Biochemist: The target is the DNA/RNA-binding protein Alba from an Asgard group archaeon, possibly just one domain of it, and the binder is a 76-residue minibinder.
Target sequence: MSEEETIEKEEPKKKAPAKKTTAKKDTAKKDTAKKDTAKKDTTIKTEKQQSQIIYIGKKDTISYVLVAVTILNKSDMCSIQARGRQISKAVDIAEITRRKFLQDMIEVDDVIIGSEEIHSNEEGIPPKTVSTIDIILKRK
Starting binder sequence: SKRARIRYLEREIRSNTRRLMRLLNRLDRLESSGDDSAATRAEIRRTKRRIKRVMKRLYKLEKELLKVEAELAAEQ
Are the structures and effects we'll discuss measured?

Structural biologist: No, both are computed. A model predicts each complex, and the effect of each sequence change is inferred from how favorable the predicted interface looks.

Biochemist: The first swap is Lys60Arg, on the binder's second helix. What does the lysine do in the starting design, and what does arginine change?

Structural biologist: Lys60 has no steady contact with the target. With arginine there, predicted binding is unchanged, and the starting design remains the baseline. Arg60 finds no steady partner either. The likely reason is simple: one positive side chain replaces another at a place that doesn't touch the target.

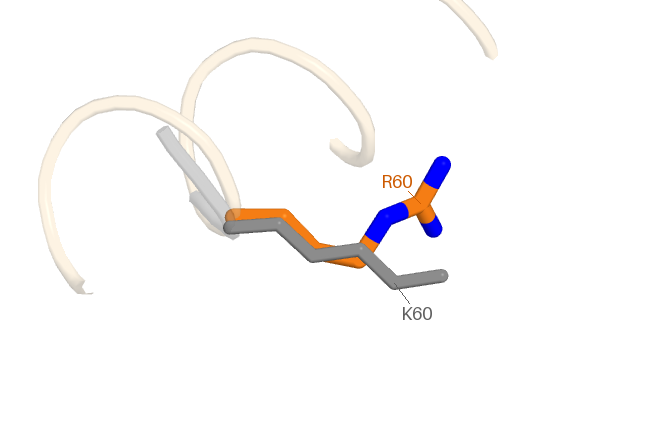
Close-up of Lys60Arg, with the old side chain in gray and the new one in orange; no target residue is close enough to be drawn. In every panel, a dashed line is a polar contact in that particular model; the text goes by what most predictions agree on, which may be fewer bonds.

Biochemist: Next is Glu10Asp, on the first helix. Glu10 packs against the target's Lys100 and forms a salt bridge with it. Aspartate keeps the negative charge, so does it keep the contact?

Structural biologist: It doesn't. This swap brings a large predicted loss, so Glu10 stays. Asp10 has no steady contact with the target, and the whole pose shifts. Aspartate is one carbon shorter than glutamate, so it probably can't reach Lys100 well enough to hold it.

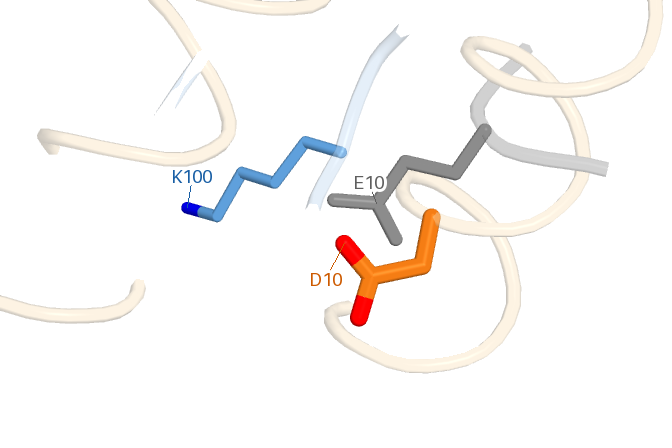
Close-up of Glu10Asp beside the target's Lys100.

Biochemist: Then a charge reversal on the second helix, Lys48Glu. Does Lys48 touch the target at all?

Structural biologist: Not steadily. Even so, the variant is predicted to bind more weakly, by a clear margin, and the baseline keeps its lysine. Glu48 makes only a marginal contact with the target's Lys25, and the pose moves. Opposite charges should attract, so the contacts don't explain this loss.

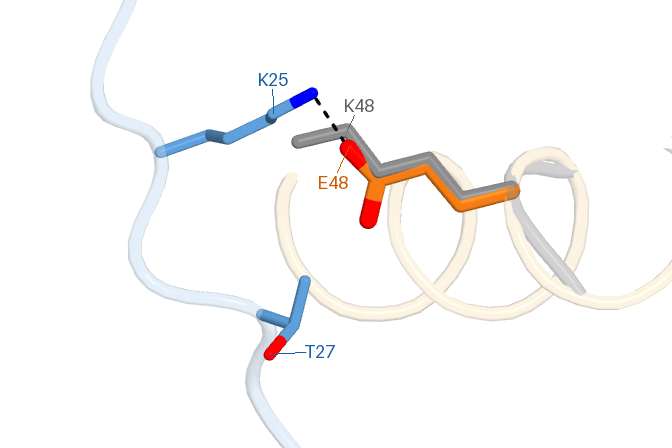
Close-up of Lys48Glu near the target's Lys25 and Thr27, with the old binder laid onto the new pose.

Biochemist: The next step is Met21Gln, on the first helix. Which target residues does Met21 meet?

Structural biologist: It packs against Asn73, Leu102 and Met105. With glutamine in its place, computed binding goes down sharply, and Met21 is kept. The model no longer settles on a reliable arrangement of the two proteins, so there are no new contacts to interpret. A plausible reason is polarity: glutamine is about as long as methionine, but its amide is poorly suited to a spot beside Leu102 and Met105.

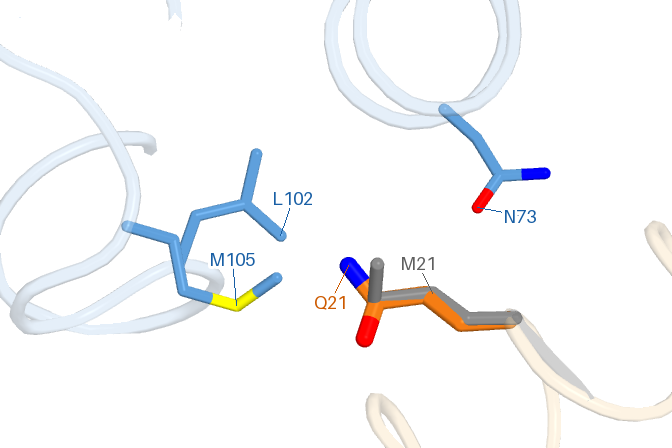
Close-up of Met21Gln near the target's Asn73, Leu102 and Met105, with the variant laid onto the earlier design's pose.

Biochemist: Now Ile13Leu, also on the first helix. Ile13 packs against the target's Phe101. Does the shape of the greasy side chain matter there?

Structural biologist: Apparently not much. Predicted binding is essentially level with the baseline, which keeps its isoleucine. Leu13 still packs on Phe101, and the binder's Glu62 picks up a salt bridge with the target's Lys100. The two side chains are equally large and equally hydrophobic, which probably accounts for the tie.

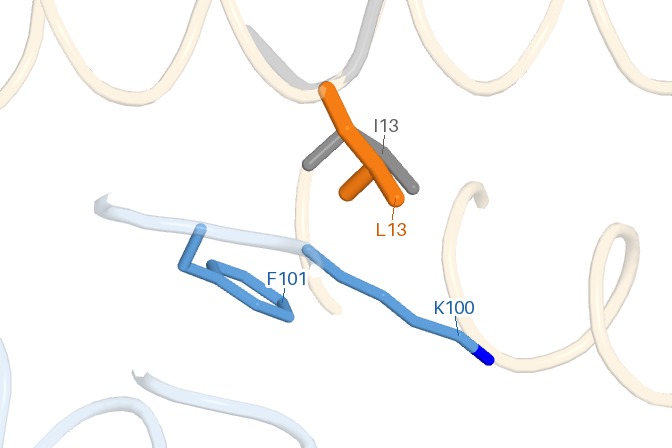
Close-up of Ile13Leu near the target's Lys100 and Phe101, with the old binder laid onto the new pose.

Biochemist: The following swap is Leu24Ser, one turn along the first helix from Met21. What is Leu24 doing?

Structural biologist: It packs against the target's Asn73, a greasy side chain against a polar one. Serine causes a large predicted loss, so Leu24 remains. Once more the model gives no dependable pose. Serine is small, so it probably gives up leucine's packing without reaching far enough to replace it.

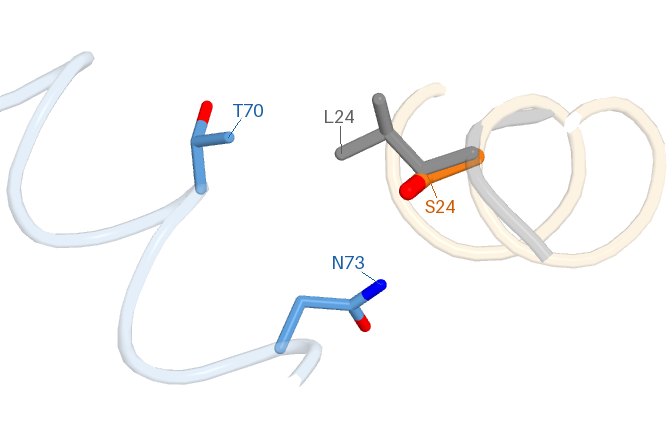
Close-up of Leu24Ser near the target's Thr70 and Asn73, with the variant laid onto the earlier design's pose.

Biochemist: Back to position 10, this time with Glu10Arg. The glutamate's partner is still the target's Lys100. What happens when the charge flips?

Structural biologist: The variant is predicted to bind far more weakly, and the baseline still carries Glu10. No trustworthy pose comes out of the prediction. Arginine would set a positive charge near the positive Lys100, so repulsion in place of a salt bridge is the likely cause.

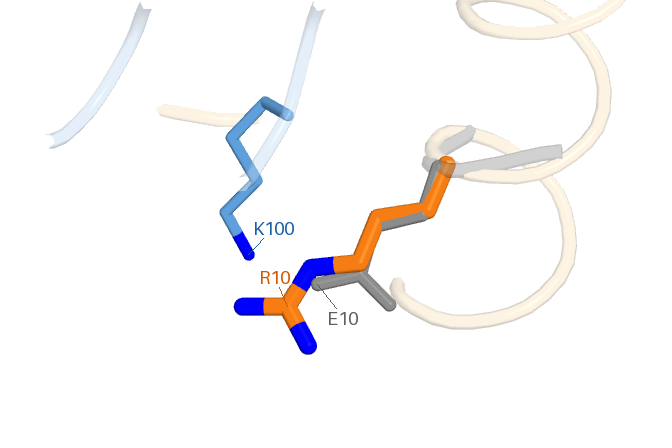
Close-up of Glu10Arg beside the target's Lys100, with the variant laid onto the earlier design's pose.

Biochemist: On the second helix there is Leu58Val. Leu58 packs against the target's Leu66 and Phe101. Valine is hydrophobic too, so is it enough?

Structural biologist: Not according to the model. Predicted binding is greatly reduced, and Leu58 stays. The placement of the binder becomes uncertain as well. Valine is smaller than leucine, so it probably fills the space beside Leu66 and Phe101 less well.

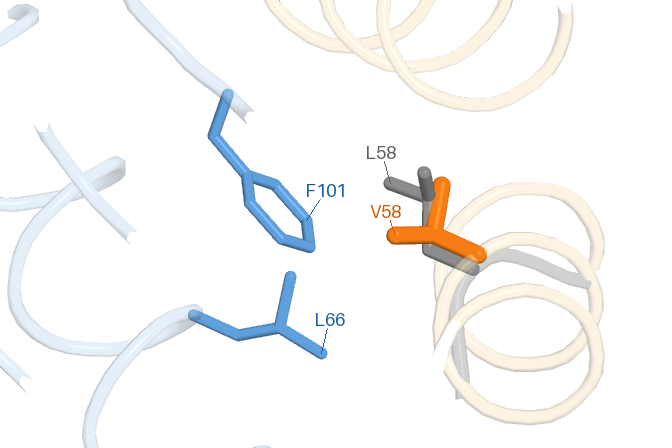
Close-up of Leu58Val near the target's Leu66 and Phe101, with the variant laid onto the earlier design's pose.

Biochemist: Position 24 comes up again, now as Leu24Gln. The leucine there still packs on the target's Asn73. How does a longer polar side chain fare?

Structural biologist: This is a large predicted gain, and Leu24Gln becomes part of the baseline. Gln24 hydrogen-bonds to the target's Thr70 and Asn73 and also packs on Thr70. Elsewhere, the backbone of Met21 now hydrogen-bonds to Asn73, and Glu62 forms a salt bridge with Lys100. Thr70 and Asn73 are both polar, so a side chain with the reach and the polarity to bond with them probably suits this spot better than leucine or short serine.

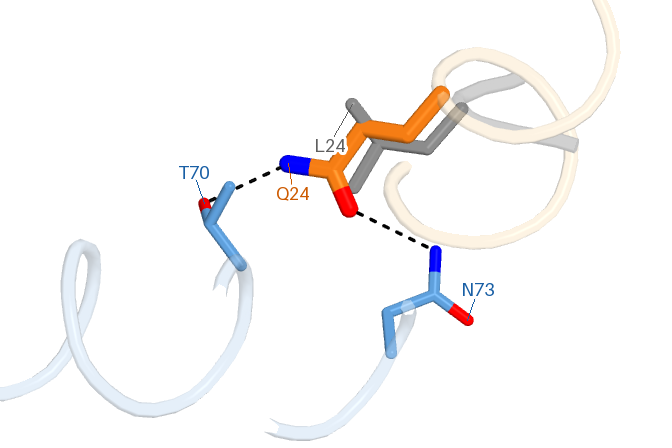
Close-up of Leu24Gln near the target's Thr70 and Asn73.

Biochemist: With Gln24 in place, the next swap is Asn25Ser, right beside it. Asn25 hydrogen-bonds to the target's Asn73. Is that bond needed?

Structural biologist: The prediction doesn't show a need. Computed binding is about the same, so the baseline keeps Asn25. Ser25 has only a faint contact with Asn73, and Glu62 loses its salt bridge with Lys100. On contacts alone one would expect a loss, so they don't explain the tie.

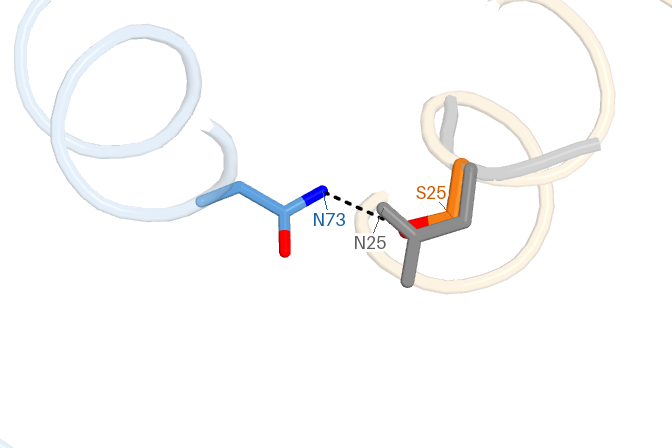
Close-up of Asn25Ser beside the target's Asn73.

Biochemist: That leads to Glu62 itself, on the second helix. In the current baseline it packs on the target's Ile62 and Phe101 and has the salt bridge with Lys100. The swap is Glu62Ala. What does removing the charge do?

Structural biologist: Predicted binding is improved, plainly though less dramatically than with Gln24, and Ala62 joins the baseline. Ala62 still packs on Ile62 and Phe101. The binder's Glu10 takes up a salt bridge with Lys100, Tyr59 packs on the target's Asp60, and Lys63 forms a salt bridge with that same aspartate. A likely reason is that a small hydrophobic side chain sits more comfortably than a charged one against Ile62 and Phe101, while Lys100 still has a glutamate to pair with.

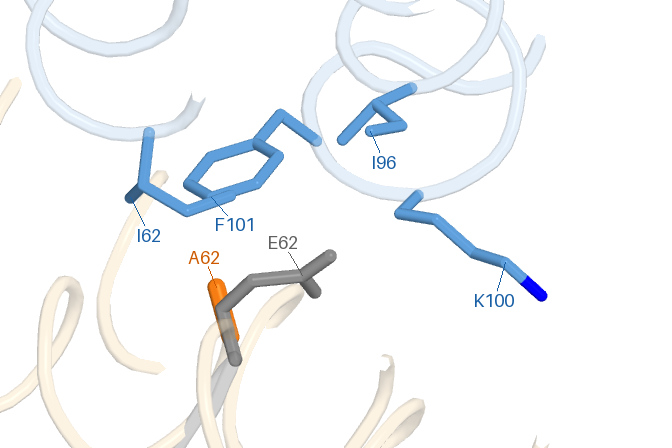
Close-up of Glu62Ala near the target's Ile62, Ile96, Lys100 and Phe101.

Biochemist: The baseline now carries Gln24 and Ala62. Next is Lys67Arg, further along the second helix. Does Lys67 have a partner on the target?

Structural biologist: No steady one, and neither does Arg67. Predicted binding is unchanged within the model's resolution, so Lys67 stays, although the pose shifts somewhat. The charge is the same and no contact is at stake, which fits a neutral result.

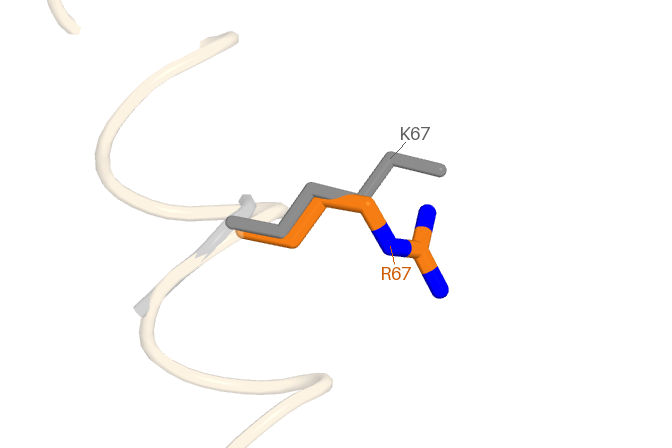
Close-up of Lys67Arg; no target residue is close enough to be drawn.

Biochemist: Then position 21 again, with Met21Phe. In this baseline Met21 packs on the target's Asn73, Leu102 and Met105, and its backbone hydrogen-bonds to Asn73. Can an aromatic ring take over?

Structural biologist: It seems so, with no net benefit. Computed binding neither rises nor falls appreciably, and methionine is retained. Phe21 keeps the three packing partners and adds Val69, but the pose shifts and the backbone bond to Asn73 goes. Thr17 also loses its packing on Phe101, Gln24 its packing on Thr70, and Lys63 its salt bridge with Asp60. The new hydrophobic contact may simply be offset by those losses.

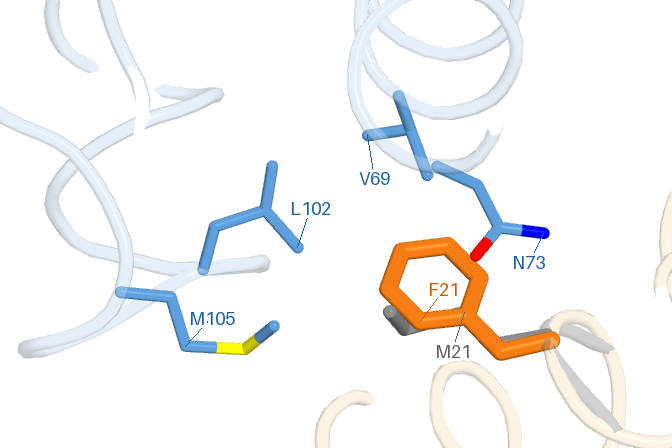
Close-up of Met21Phe near the target's Val69, Asn73, Leu102 and Met105, with the old binder laid onto the new pose.

Biochemist: And a still larger ring at the same position, Met21Trp, replacing the same methionine contacts?

Structural biologist: Another tie: predicted binding is about equal, and Met21 holds its place. Trp21 touches far more of the target. It packs on Val69, Leu72, Asn73, Leu102, Met105 and Arg139, its side chain hydrogen-bonds to the backbone of Val69, and its own backbone keeps the bond to Asn73. Thr17 also packs on Leu102, and Tyr59 on Leu66. Why so much added contact brings no predicted gain isn't clear from the contacts.

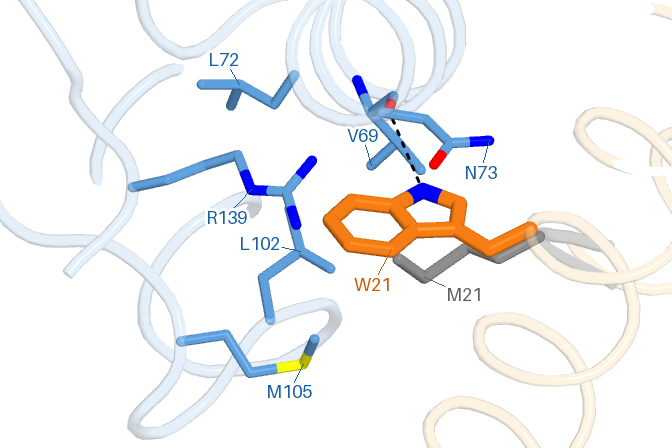
Close-up of Met21Trp near the target's Val69, Leu72, Asn73, Leu102, Met105 and Arg139.

Biochemist: On the second helix, the next step is Met55Leu. Met55 packs on the target's Leu66. Does leucine do the same job?

Structural biologist: Yes, as far as the model can tell. Leu55 also packs on Leu66, and there is no meaningful change in predicted binding, so the baseline keeps Met55. Both side chains are hydrophobic and similar in size, which probably makes them interchangeable here.

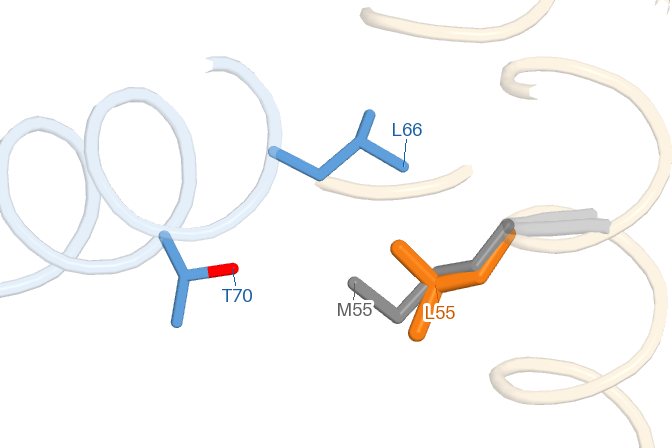
Close-up of Met55Leu near the target's Leu66 and Thr70.

Biochemist: Arg50Lys is next, also on the second helix. Is Arg50 in contact with the target?

Structural biologist: It has no steady contact, and Lys50 gains none. The variant is predicted to bind about as well as the baseline, which keeps Arg50. As at positions 60 and 67, the positive charge is preserved away from the target, so little would be expected to change.

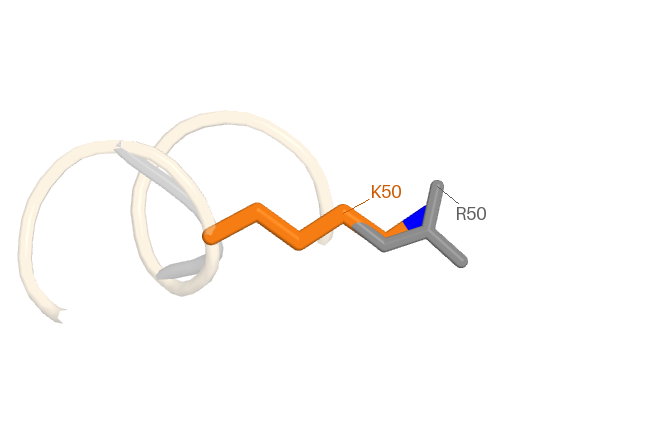
Close-up of Arg50Lys, with the old binder laid onto the new pose; no target residue is close enough to be drawn.

Biochemist: Now Leu58Phe. Leu58 still packs on the target's Leu66 and Phe101. Valine was smaller; what does a larger side chain do?

Structural biologist: It gives a predicted loss, clear but not as severe as valine's, and Leu58 is kept. Phe58 actually packs on more residues: Ile62, Val65, Leu66, Val69 and Phe101. But the pose shifts. Glu10 gains packing on Lys100, and Tyr59 turns from Asp60 to Ser63, which it both packs on and hydrogen-bonds to. Lys63 loses its salt bridge with Asp60. The bulkier ring probably forces the binder to resettle, at the cost of the contacts with Asp60.

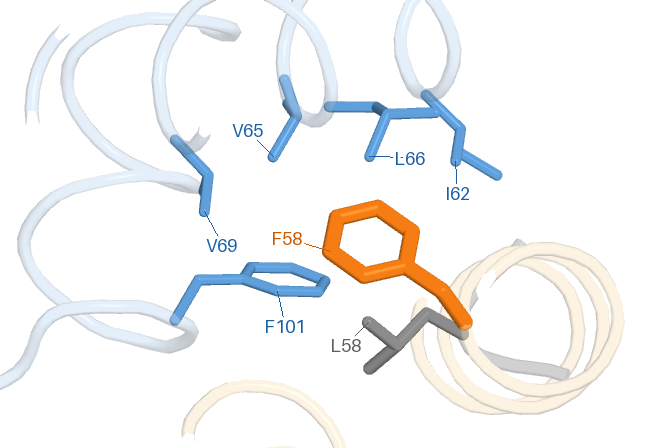
Close-up of Leu58Phe near the target's Ile62, Val65, Leu66, Val69 and Phe101.

Biochemist: So which design is the overall best?

Structural biologist: The one that carries Leu24Gln and Glu62Ala together. It is predicted to bind far more tightly than the starting design, and its modelled interface is confident.
Final binder sequence: SKRARIRYLEREIRSNTRRLMRLQNRLDRLESSGDDSAATRAEIRRTKRRIKRVMKRLYKLAKELLKVEAELAAEQ

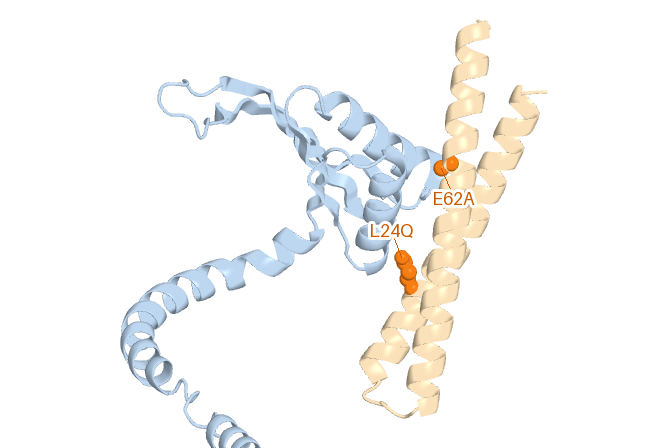
The whole final complex, with the target in pale blue, the binder in pale orange, and the side chains that differ from the start as orange spheres.

Biochemist: What, then, does this target want from a binder?

Structural biologist: The predictions favor a hydrophobic core with well-placed polar contacts around it. In the core, position 58 wants leucine: valine and phenylalanine both cost predicted binding. Position 21 needs a hydrophobic side chain. Methionine, phenylalanine and tryptophan come out level, while glutamine, tried before Gln24 was in place, does badly. Positions 13 and 55 accept either of the hydrophobic residues tried.

Biochemist: And the polar contacts?

Structural biologist: Position 10 wants glutamate, with both its charge and its length, to hold the target's Lys100. Position 24 favors glutamine, which can bond with Thr70 and Asn73; leucine is weaker and serine weaker still by prediction. Position 62 favors alanine over glutamate against Ile62 and Phe101, though that was tested only with Gln24 present. Asn25 looks replaceable by serine.

Biochemist: What should a designer avoid?

Structural biologist: A positive charge facing Lys100, a polar side chain against Leu102 and Met105, and the assumption that more contact means tighter binding, since Trp21 and Phe58 both add contacts without a predicted gain. Away from the target, lysine and arginine trade freely at positions 50, 60 and 67, but reversing the charge at 48 carries a predicted cost that the contacts don't explain. Tyr59, Lys63, Leu65 and Glu69 also touch the target in the final model, but none was varied, so their importance remains open.